# Fitting a nanobody around an arginine loop

An arginine sits in a loop of a CoA-binding domain-containing protein from Rhodobacterales, directly after a proline and an alanine. It offers a binder a positive charge, a long carbon stem and a backbone that can form hydrogen bonds. Together with nearby helices and loops, it makes up the site for the nanobody variants compared here.

The target sequence, which may be one domain of the protein: MLENPSDAEIYDLLATPLRIALVGASLNPARASHSVGNMLAGRGHHVVGVNPGHAGTPLFGQLIVARLEDVPGPVDMVDVFRQSDALPAIVETVITQMPSVKVIWTQLDVVHEEAAARARAAGLMVIQDRCPVIEYRRLF

The starting nanobody: QLQLVESGGGLVQAGGSMRLSCAASGSIALYTMGWHRQAPGKQRELVAAILEGLTYYDDSVKGRFTISRDNTKNTVYLQMNSLKVEDTAVYYCARHGLLSDEPDYWGQGTQVTVSS

The two are predicted to dock like this:
Amino acid sequence: MLENPSDAEIYDLLATPLRIALVGASLNPARASHSVGNMLAGRGHHVVGVNPGHAGTPLFGQLIVARLEDVPGPVDMVDVFRQSDALPAIVETVITQMPSVKVIWTQLDVVHEEAAARARAAGLMVIQDRCPVIEYRRLF
Amino acid sequence: QLQLVESGGGLVQAGGSMRLSCAASGSIALYTMGWHRQAPGKQRELVAAILEGLTYYDDSVKGRFTISRDNTKNTVYLQMNSLKVEDTAVYYCARHGLLSDEPDYWGQGTQVTVSS
Repeated sequence: MLENPSDAEIYDLLATPLRIALVGASLNPARASHSVGNMLAGRGHHVVGVNPGHAGTPLFGQLIVARLEDVPGPVDMVDVFRQSDALPAIVETVITQMPSVKVIWTQLDVVHEEAAARARAAGLMVIQDRCPVIEYRRLF
Repeated sequence: QLQLVESGGGLVQAGGSMRLSCAASGSIALYTMGWHRQAPGKQRELVAAILEGLTYYDDSVKGRFTISRDNTKNTVYLQMNSLKVEDTAVYYCARHGLLSDEPDYWGQGTQVTVSS
């Protein structure tokens, strides 16, 4: 069972500028991670794409980095466009190496209940199976 | 299996307009939908894409083409204005996967021919 935050909590999160690490960044304009990342940047969020295959390439107004832990500066939210079975490793990296992160957000059809429970036990807010574009349209 | 069926192609004079439609046999509401084209001797290229209200256009068509969708009809449109001979191609509708680099489904294509 998904246990997502309330609409009020998601609204409050999205209502302020965030520093976002976007895992699964893509240069393909037809990919959801590309269009969602650009939308977030256009709304004033600081978005760094994470993709080992494209490190050093400009995207979202920043340079793509190879690894999540390589994102410069503090990160408020990790936004995940990877298969569900990648979530345990992402959560481990956040918990052990990225103390500024407060939120893990996973895209539609990306769900891992054990990883989410581990993240929540560590004090993180976890949003699963949601698209920021849809939440902006629904809540704003 | 989702089916995508394009219609509306044909012959048009340069400077003219044409509207392409892509009817889907199932829901497309949560997916990025794209129009691609392939001119003779060229590789298939993305022309326009739409995800919810977010749109993308290739620079060669920006300001001339408009992608839109009607989720109640499971249909995507491409309005093409100020057509040029260089727009001559087979136009394909595609549904792009949620986490995939490649479209999940392609239509069979519709020919657009722009004559001078």

Every structure and binding outcome below was computed, and none was measured in an experiment. Residues are numbered sequentially along each chain, without an antibody numbering scheme.

That arginine is the target's R31. In the starting model, the nanobody's third binding loop, CDR3, met it through L99 and D101, while T32 in CDR1 lay against the neighboring target residue, A30. CDR2 covered a helical surface that included the target's A32, S35, M39, V133, I134 and R137. Each mutant was made from the best design so far and compared with it.

## Around the target's A30 and R31

The edit T32->D, in CDR1, ranked far worse than the starting design. The threonine had rested against the target's A30, and with aspartate in its place the complex could not be modelled with confidence. An alanine side chain has nothing to offer a carboxylate, so a likely cost was bringing an unpaired charge up to a nonpolar surface.

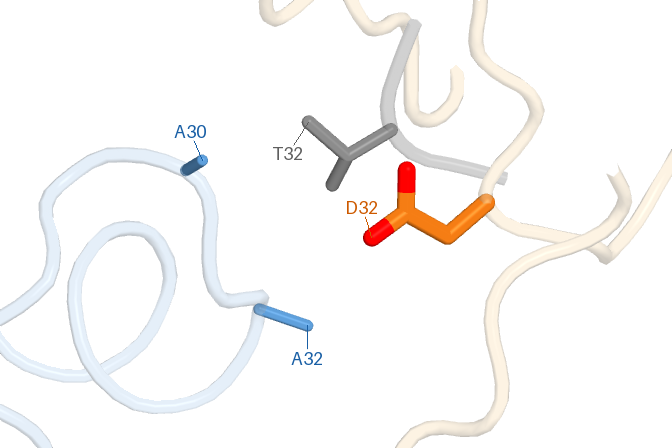
The binder's T32->D edit beside target residues A30 and A32, with the old side chain in gray, the new one in orange and the target's residues in blue. Throughout, dashed lines are the polar contacts of just the one model drawn; the text goes by what most predictions agree on, which may be fewer bonds.

Predicted affinity decreased sharply with D101->Q in CDR3. The aspartate had lain alongside the target's R31 and formed a salt bridge with it, whereas the mutant had no reliable predicted binding mode. Glutamine can still make hydrogen bonds but carries no charge, which suggests that polarity alone was not enough opposite this arginine.

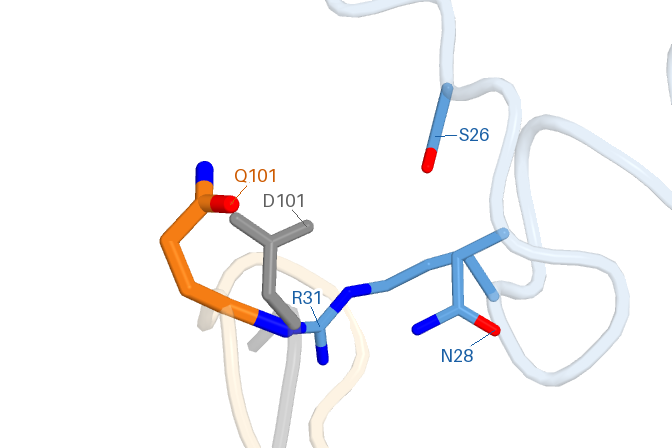
D101->Q on the binder, shown with the target's S26, N28 and R31.

## CDR2 along the helices and the target's P29

In CDR2, L54->F was far inferior by the score. Leucine had fitted against the target's S35, M39 and V133, all on helices, and the phenylalanine mutant could not be placed with any certainty. Both side chains are hydrophobic, so the trouble may have been a broad, rigid ring in a space suited to something smaller.

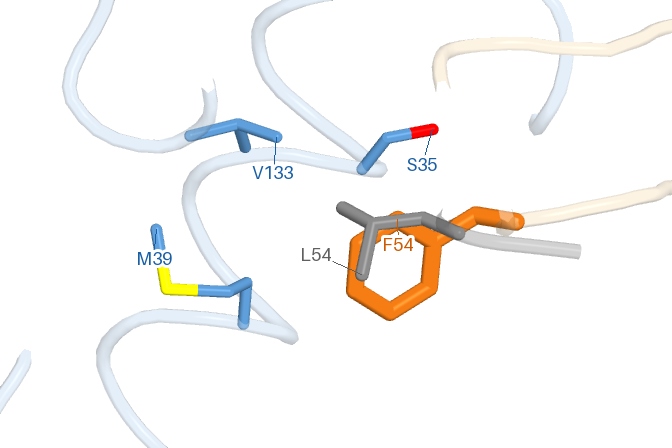
The L54->F edit with target residues S35, M39 and V133.

L51->S, also in CDR2, was predicted to destabilize the complex severely. The leucine had covered the target's A32, and no trustworthy arrangement emerged for the serine version. A short polar side chain probably could neither reach that alanine as well nor shield it from water.

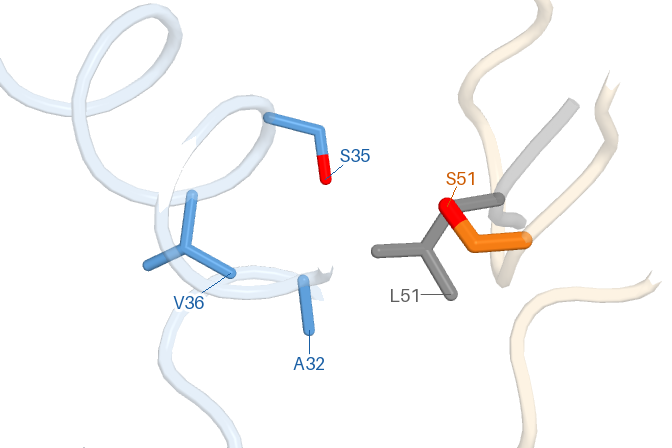
The binder's L51->S edit near A32, S35 and V36 of the target.

With L54->I, the design again ranked far worse. The model was too uncertain to show what became of leucine's contacts with the target's S35, M39 and V133. Isoleucine has the same atoms as leucine but branches at the beta carbon, next to the backbone, so this position appeared to be sensitive to shape as well as size.

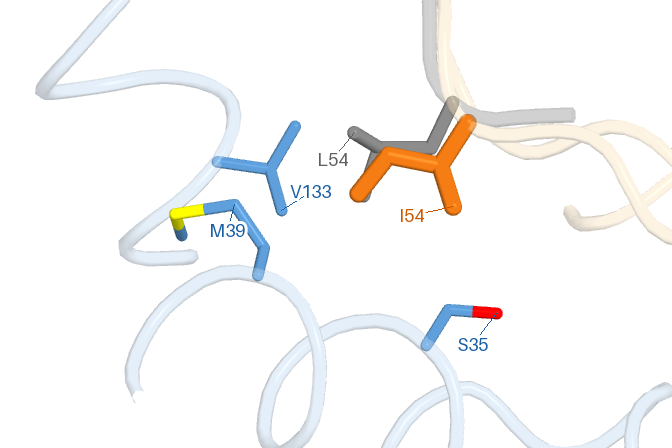
Target residues S35, M39 and V133 around the L54->I edit.

Further along CDR2, Y56->T brought a large decrease in predicted affinity. Tyrosine had leaned on the target's P29, a familiar pairing in which an aromatic face meets the ring of a proline. The threonine mutant gave no dependable complex, perhaps because its short, branched side chain could not supply that surface.

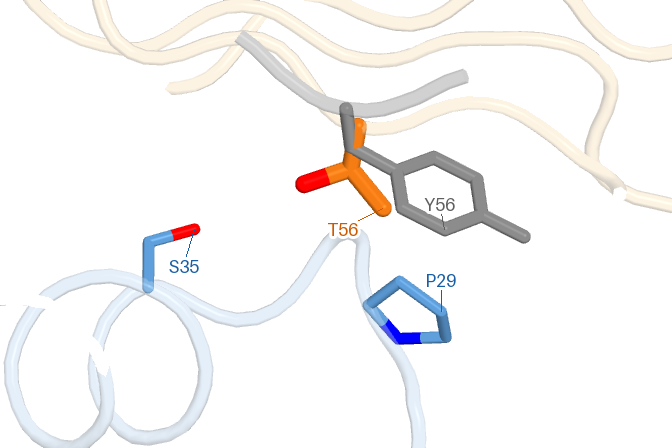
Y56->T on the binder, with the target's P29 and S35.

The mutant L54->Y ranked far below the starting design. Where leucine had nestled among the target's S35, M39 and V133, tyrosine left the nanobody's placement unresolved. Its hydroxyl could in principle bond to a serine, but the result matched that of phenylalanine, consistent with a poor fit for aromatic rings here.

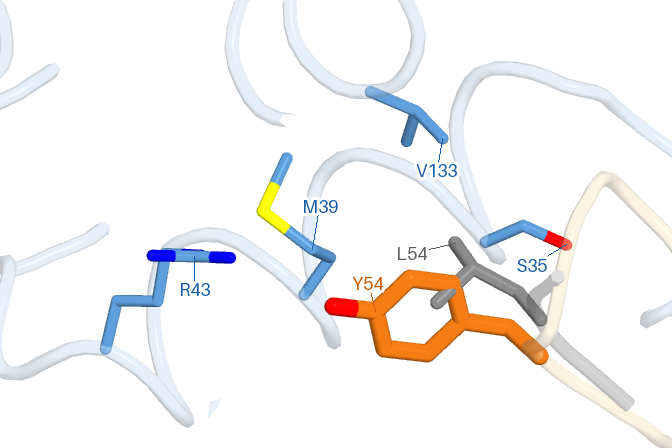
The L54->Y edit alongside target residues S35, M39, R43 and V133.

Y56->N was inferior by the score. Asparagine kept contact with the target's P29 and added a hydrogen bond to its S35. That bond may be why the setback was milder than with threonine, though it apparently did not make up for the lost ring. A hydrogen bond at a protein surface often gains little, because both partners must give up bonds to water.

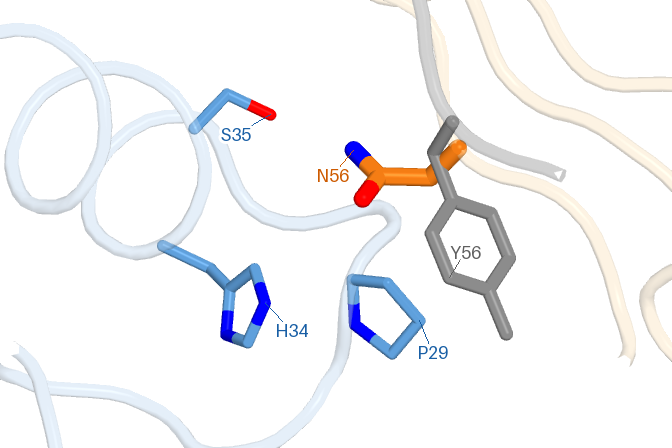
The binder's Y56->N edit with P29, H34 and S35 of the target.

## CDR3 beside the target's D109

Predicted affinity decreased with L98->V in CDR3. Leucine had pressed against the target's D109, while valine only grazed that residue and the target's R31, A32, Q107 and L108. Valine is a carbon shorter, and it probably lacked the reach to settle against this loop. The starting nanobody remained the best design so far.

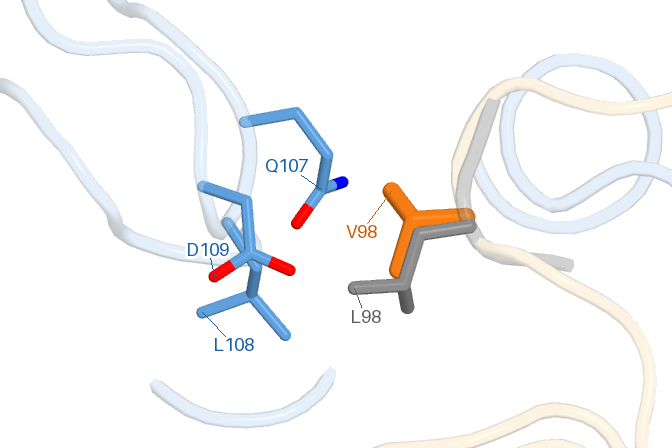
L98->V on the binder, next to target residues Q107, L108 and D109.

## CDR2 and the helix bearing R137

The CDR2 edit G53->E ranked better than the starting design. Glycine, which has no side chain, had made only glancing contact with the target's R137, and the glutamate formed a salt bridge with it. The gain plausibly came from adding a complementary charge without giving up an existing side chain. This mutant became the best design so far, and E53 was carried forward.

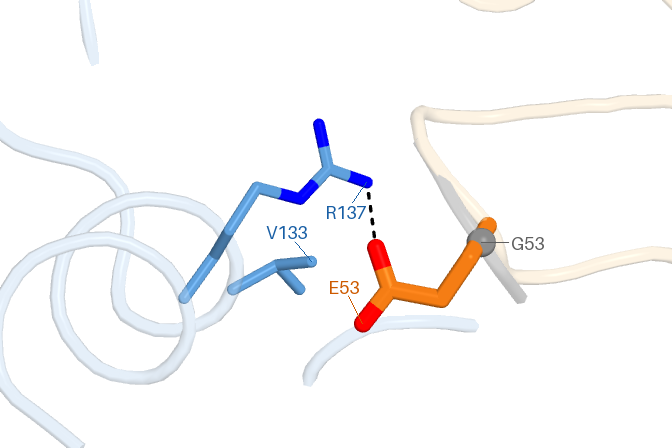
The G53->E edit with the target's V133 and R137.

On that background, E52->F produced a large increase in predicted affinity. The binder's E52 had lain across the target's V133, I134 and R137, making its own salt bridge to the arginine. Phenylalanine kept the contacts with V133 and I134 but gave up the bridge, and a backbone hydrogen bond between the binder's S100 and the target's R31 also disappeared.

Valine and isoleucine form a hydrophobic patch, and covering it with a nonpolar ring was probably worth more than those polar interactions. The binder's E53 may have eased the exchange by already pairing with R137, although F52 was never tried without it. The best design so far now carried E52->F/G53->E.

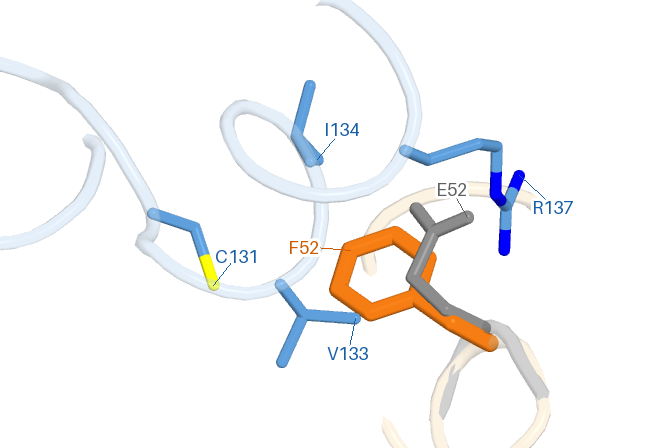
The binder's E52->F edit among target residues C131, V133, I134 and R137.

## CDR3 over the target's A30

H96->Y, in CDR3, was predicted to stabilize the complex. Histidine and tyrosine both sat against the target's A30, so the direct partner did not change. New contacts appeared elsewhere, between the binder's A49 and the target's A30, and between the binder's F52 and the target's C131. The larger ring may have seated the nanobody a little differently. Y96 joined F52 and E53 in the best design so far.

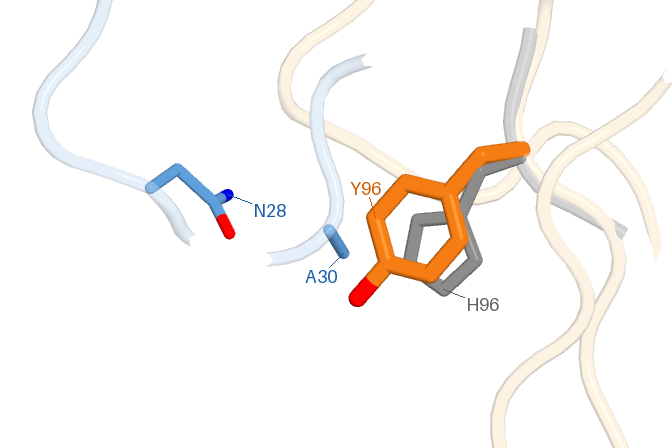
H96->Y on the binder, beside the target's N28 and A30.

## CDR2 against the target's M39 and P29

L54->V ranked far worse than this updated design. Here leucine touched the target's S35 and M39, and valine held on to S35 while losing the methionine. With phenylalanine, tyrosine and isoleucine having also fared badly, the simplest reading was that the position needed leucine's particular shape: enough reach for M39, no bulky ring and no branch next to the backbone.

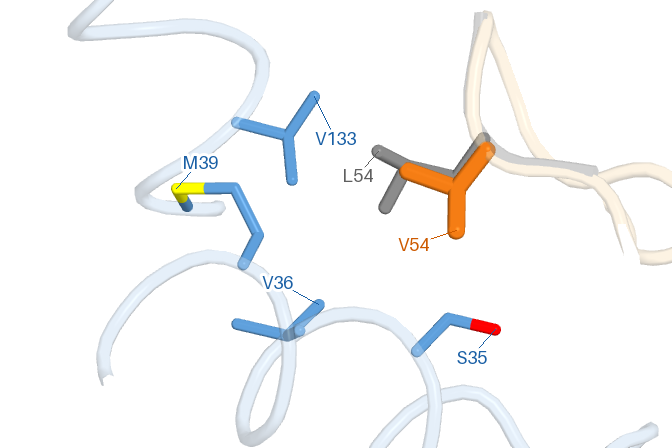
The L54->V edit with target residues S35, V36, M39 and V133.

Y56->F left predicted affinity about the same. Phenylalanine rested on the target's P29 as tyrosine had, which suggests that the hydroxyl contributed little. The contact between the binder's F52 and the target's C131 was lost without an evident penalty, so it was probably a minor one. The best design so far kept Y56.

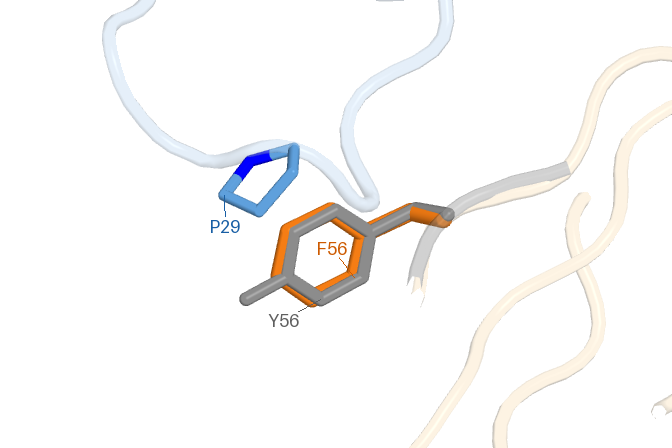
The binder's Y56->F edit and the target's P29.

## CDR3 between the target's R31 and F81

The CDR3 edit L99->G was predicted to destabilize the complex greatly. In the best design so far, leucine made a backbone hydrogen bond to the target's R31 and tucked its side chain among the target's F81, R82, Q107 and V110. Glycine lost all of this and merely brushed R31. Removing the side chain likely left that pocket empty, and the added flexibility may explain why even the backbone bond went.

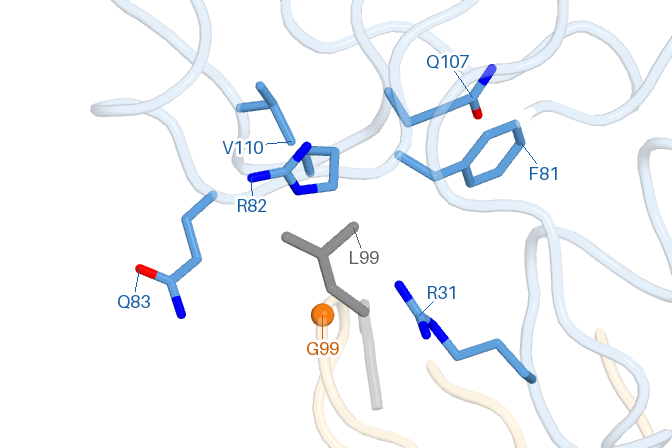
L99->G on the binder, with target residues R31, F81, R82, Q83, Q107 and V110.

At the same position, L99->I ranked about level with the best design so far. Isoleucine preserved both the backbone bond to the target's R31 and the contacts with its F81, R82, Q107 and V110. This pocket seemed to need hydrophobic bulk while tolerating a change in branching, unlike the surface facing the binder's L54. With no gain from the edit, L99 stayed.

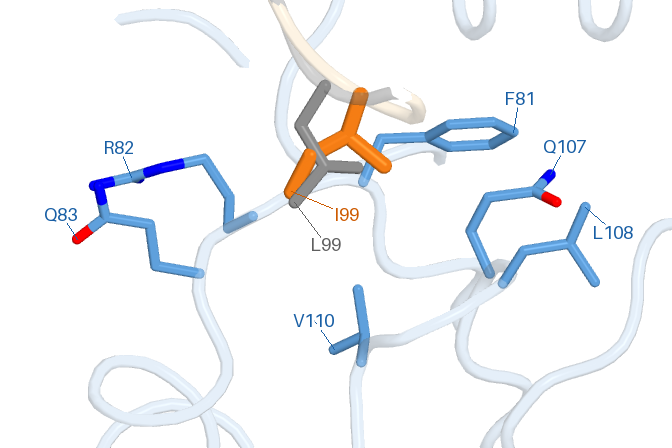
The L99->I edit amid the target's F81, R82, Q83, Q107, L108 and V110.

## Along the target's P29 and A30

By the score, Y56->I in CDR2 was far inferior. Isoleucine still touched the target's P29, as tyrosine had, so the contacts alone did not explain the drop. Across this position, the aromatic residues did best, asparagine did worse, and beta-branched threonine and isoleucine did much worse. Although the backgrounds differed, the pattern suggests a preference for a flat face against the proline.

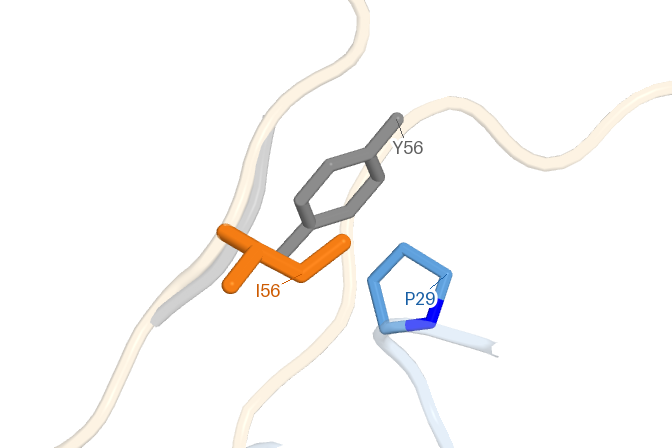
Y56->I on the binder, shown with target residue P29.

Predicted affinity fell steeply with Y96->L in CDR3. Leucine retained tyrosine's contact with the target's A30 and also reached its R31, so no lost partner accounted for the result. Histidine and tyrosine are both flat rings with a polar group, and leucine may have lacked the shape or polarity that suited this spot. Y96 was retained.

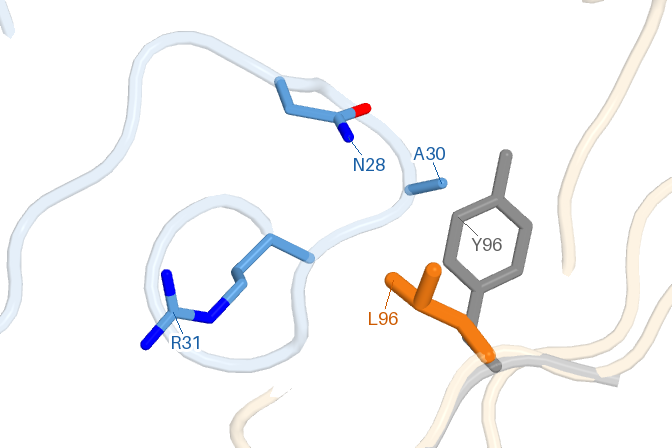
The binder's Y96->L edit with N28, A30 and R31 of the target.

## The whole interface

The best design overall carried E52->F/G53->E/H96->Y. It ranked far better than the starting nanobody, and its interface was predicted with confidence.

Its sequence: QLQLVESGGGLVQAGGSMRLSCAASGSIALYTMGWHRQAPGKQRELVAAILFELTYYDDSVKGRFTISRDNTKNTVYLQMNSLKVEDTAVYYCARYGLLSDEPDYWGQGTQVTVSS

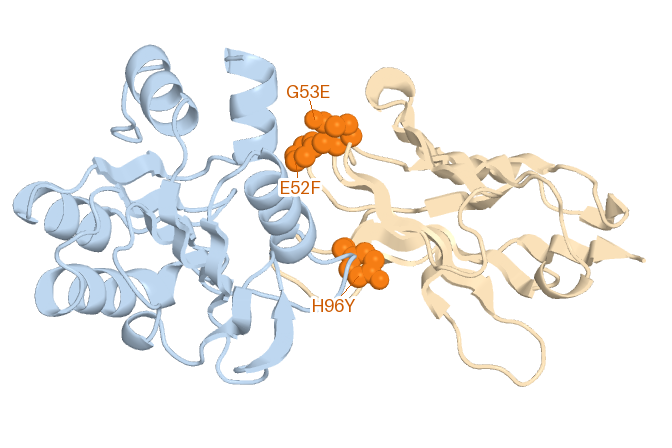
The whole final complex, with the target in pale blue, the binder in pale orange and the side chains that differ from the start as orange spheres.

Around the target's arginine loop, the predictions favor a negative charge facing R31 and aromatic rings over P29 and A30. The binder's D101 supplied the charge, and in the final model it also made a hydrogen bond to the target's S26 and a backbone hydrogen bond to its N28. Tyrosine or phenylalanine suited binder position 56, and tyrosine ranked best at 96. The binder's T32 both touched the target's A30 and hydrogen-bonded to its backbone.

On the helices, the predictions favor phenylalanine at binder position 52 over the target's V133 and I134, with glutamate at 53 to pair with its R137. They also favor leucine at binder positions 51 and 54, the former against the target's A32 and the latter against its S35 and M39. Toward the other target loops, leucine was preferred to valine at binder position 98, and either leucine or isoleucine at 99 filled the pocket beside the target's F81.

The predictions argue against putting aspartate at binder position 32, neutralizing 101, shortening the leucines at 51, 98 or 99, or giving up the rings at 56 and 96. At 54, even close hydrophobic relatives of leucine are best avoided. Overall, they favor a binder that meets the target's R31 and R137 with acidic side chains and covers the nearby nonpolar surfaces with side chains of closely matching shape.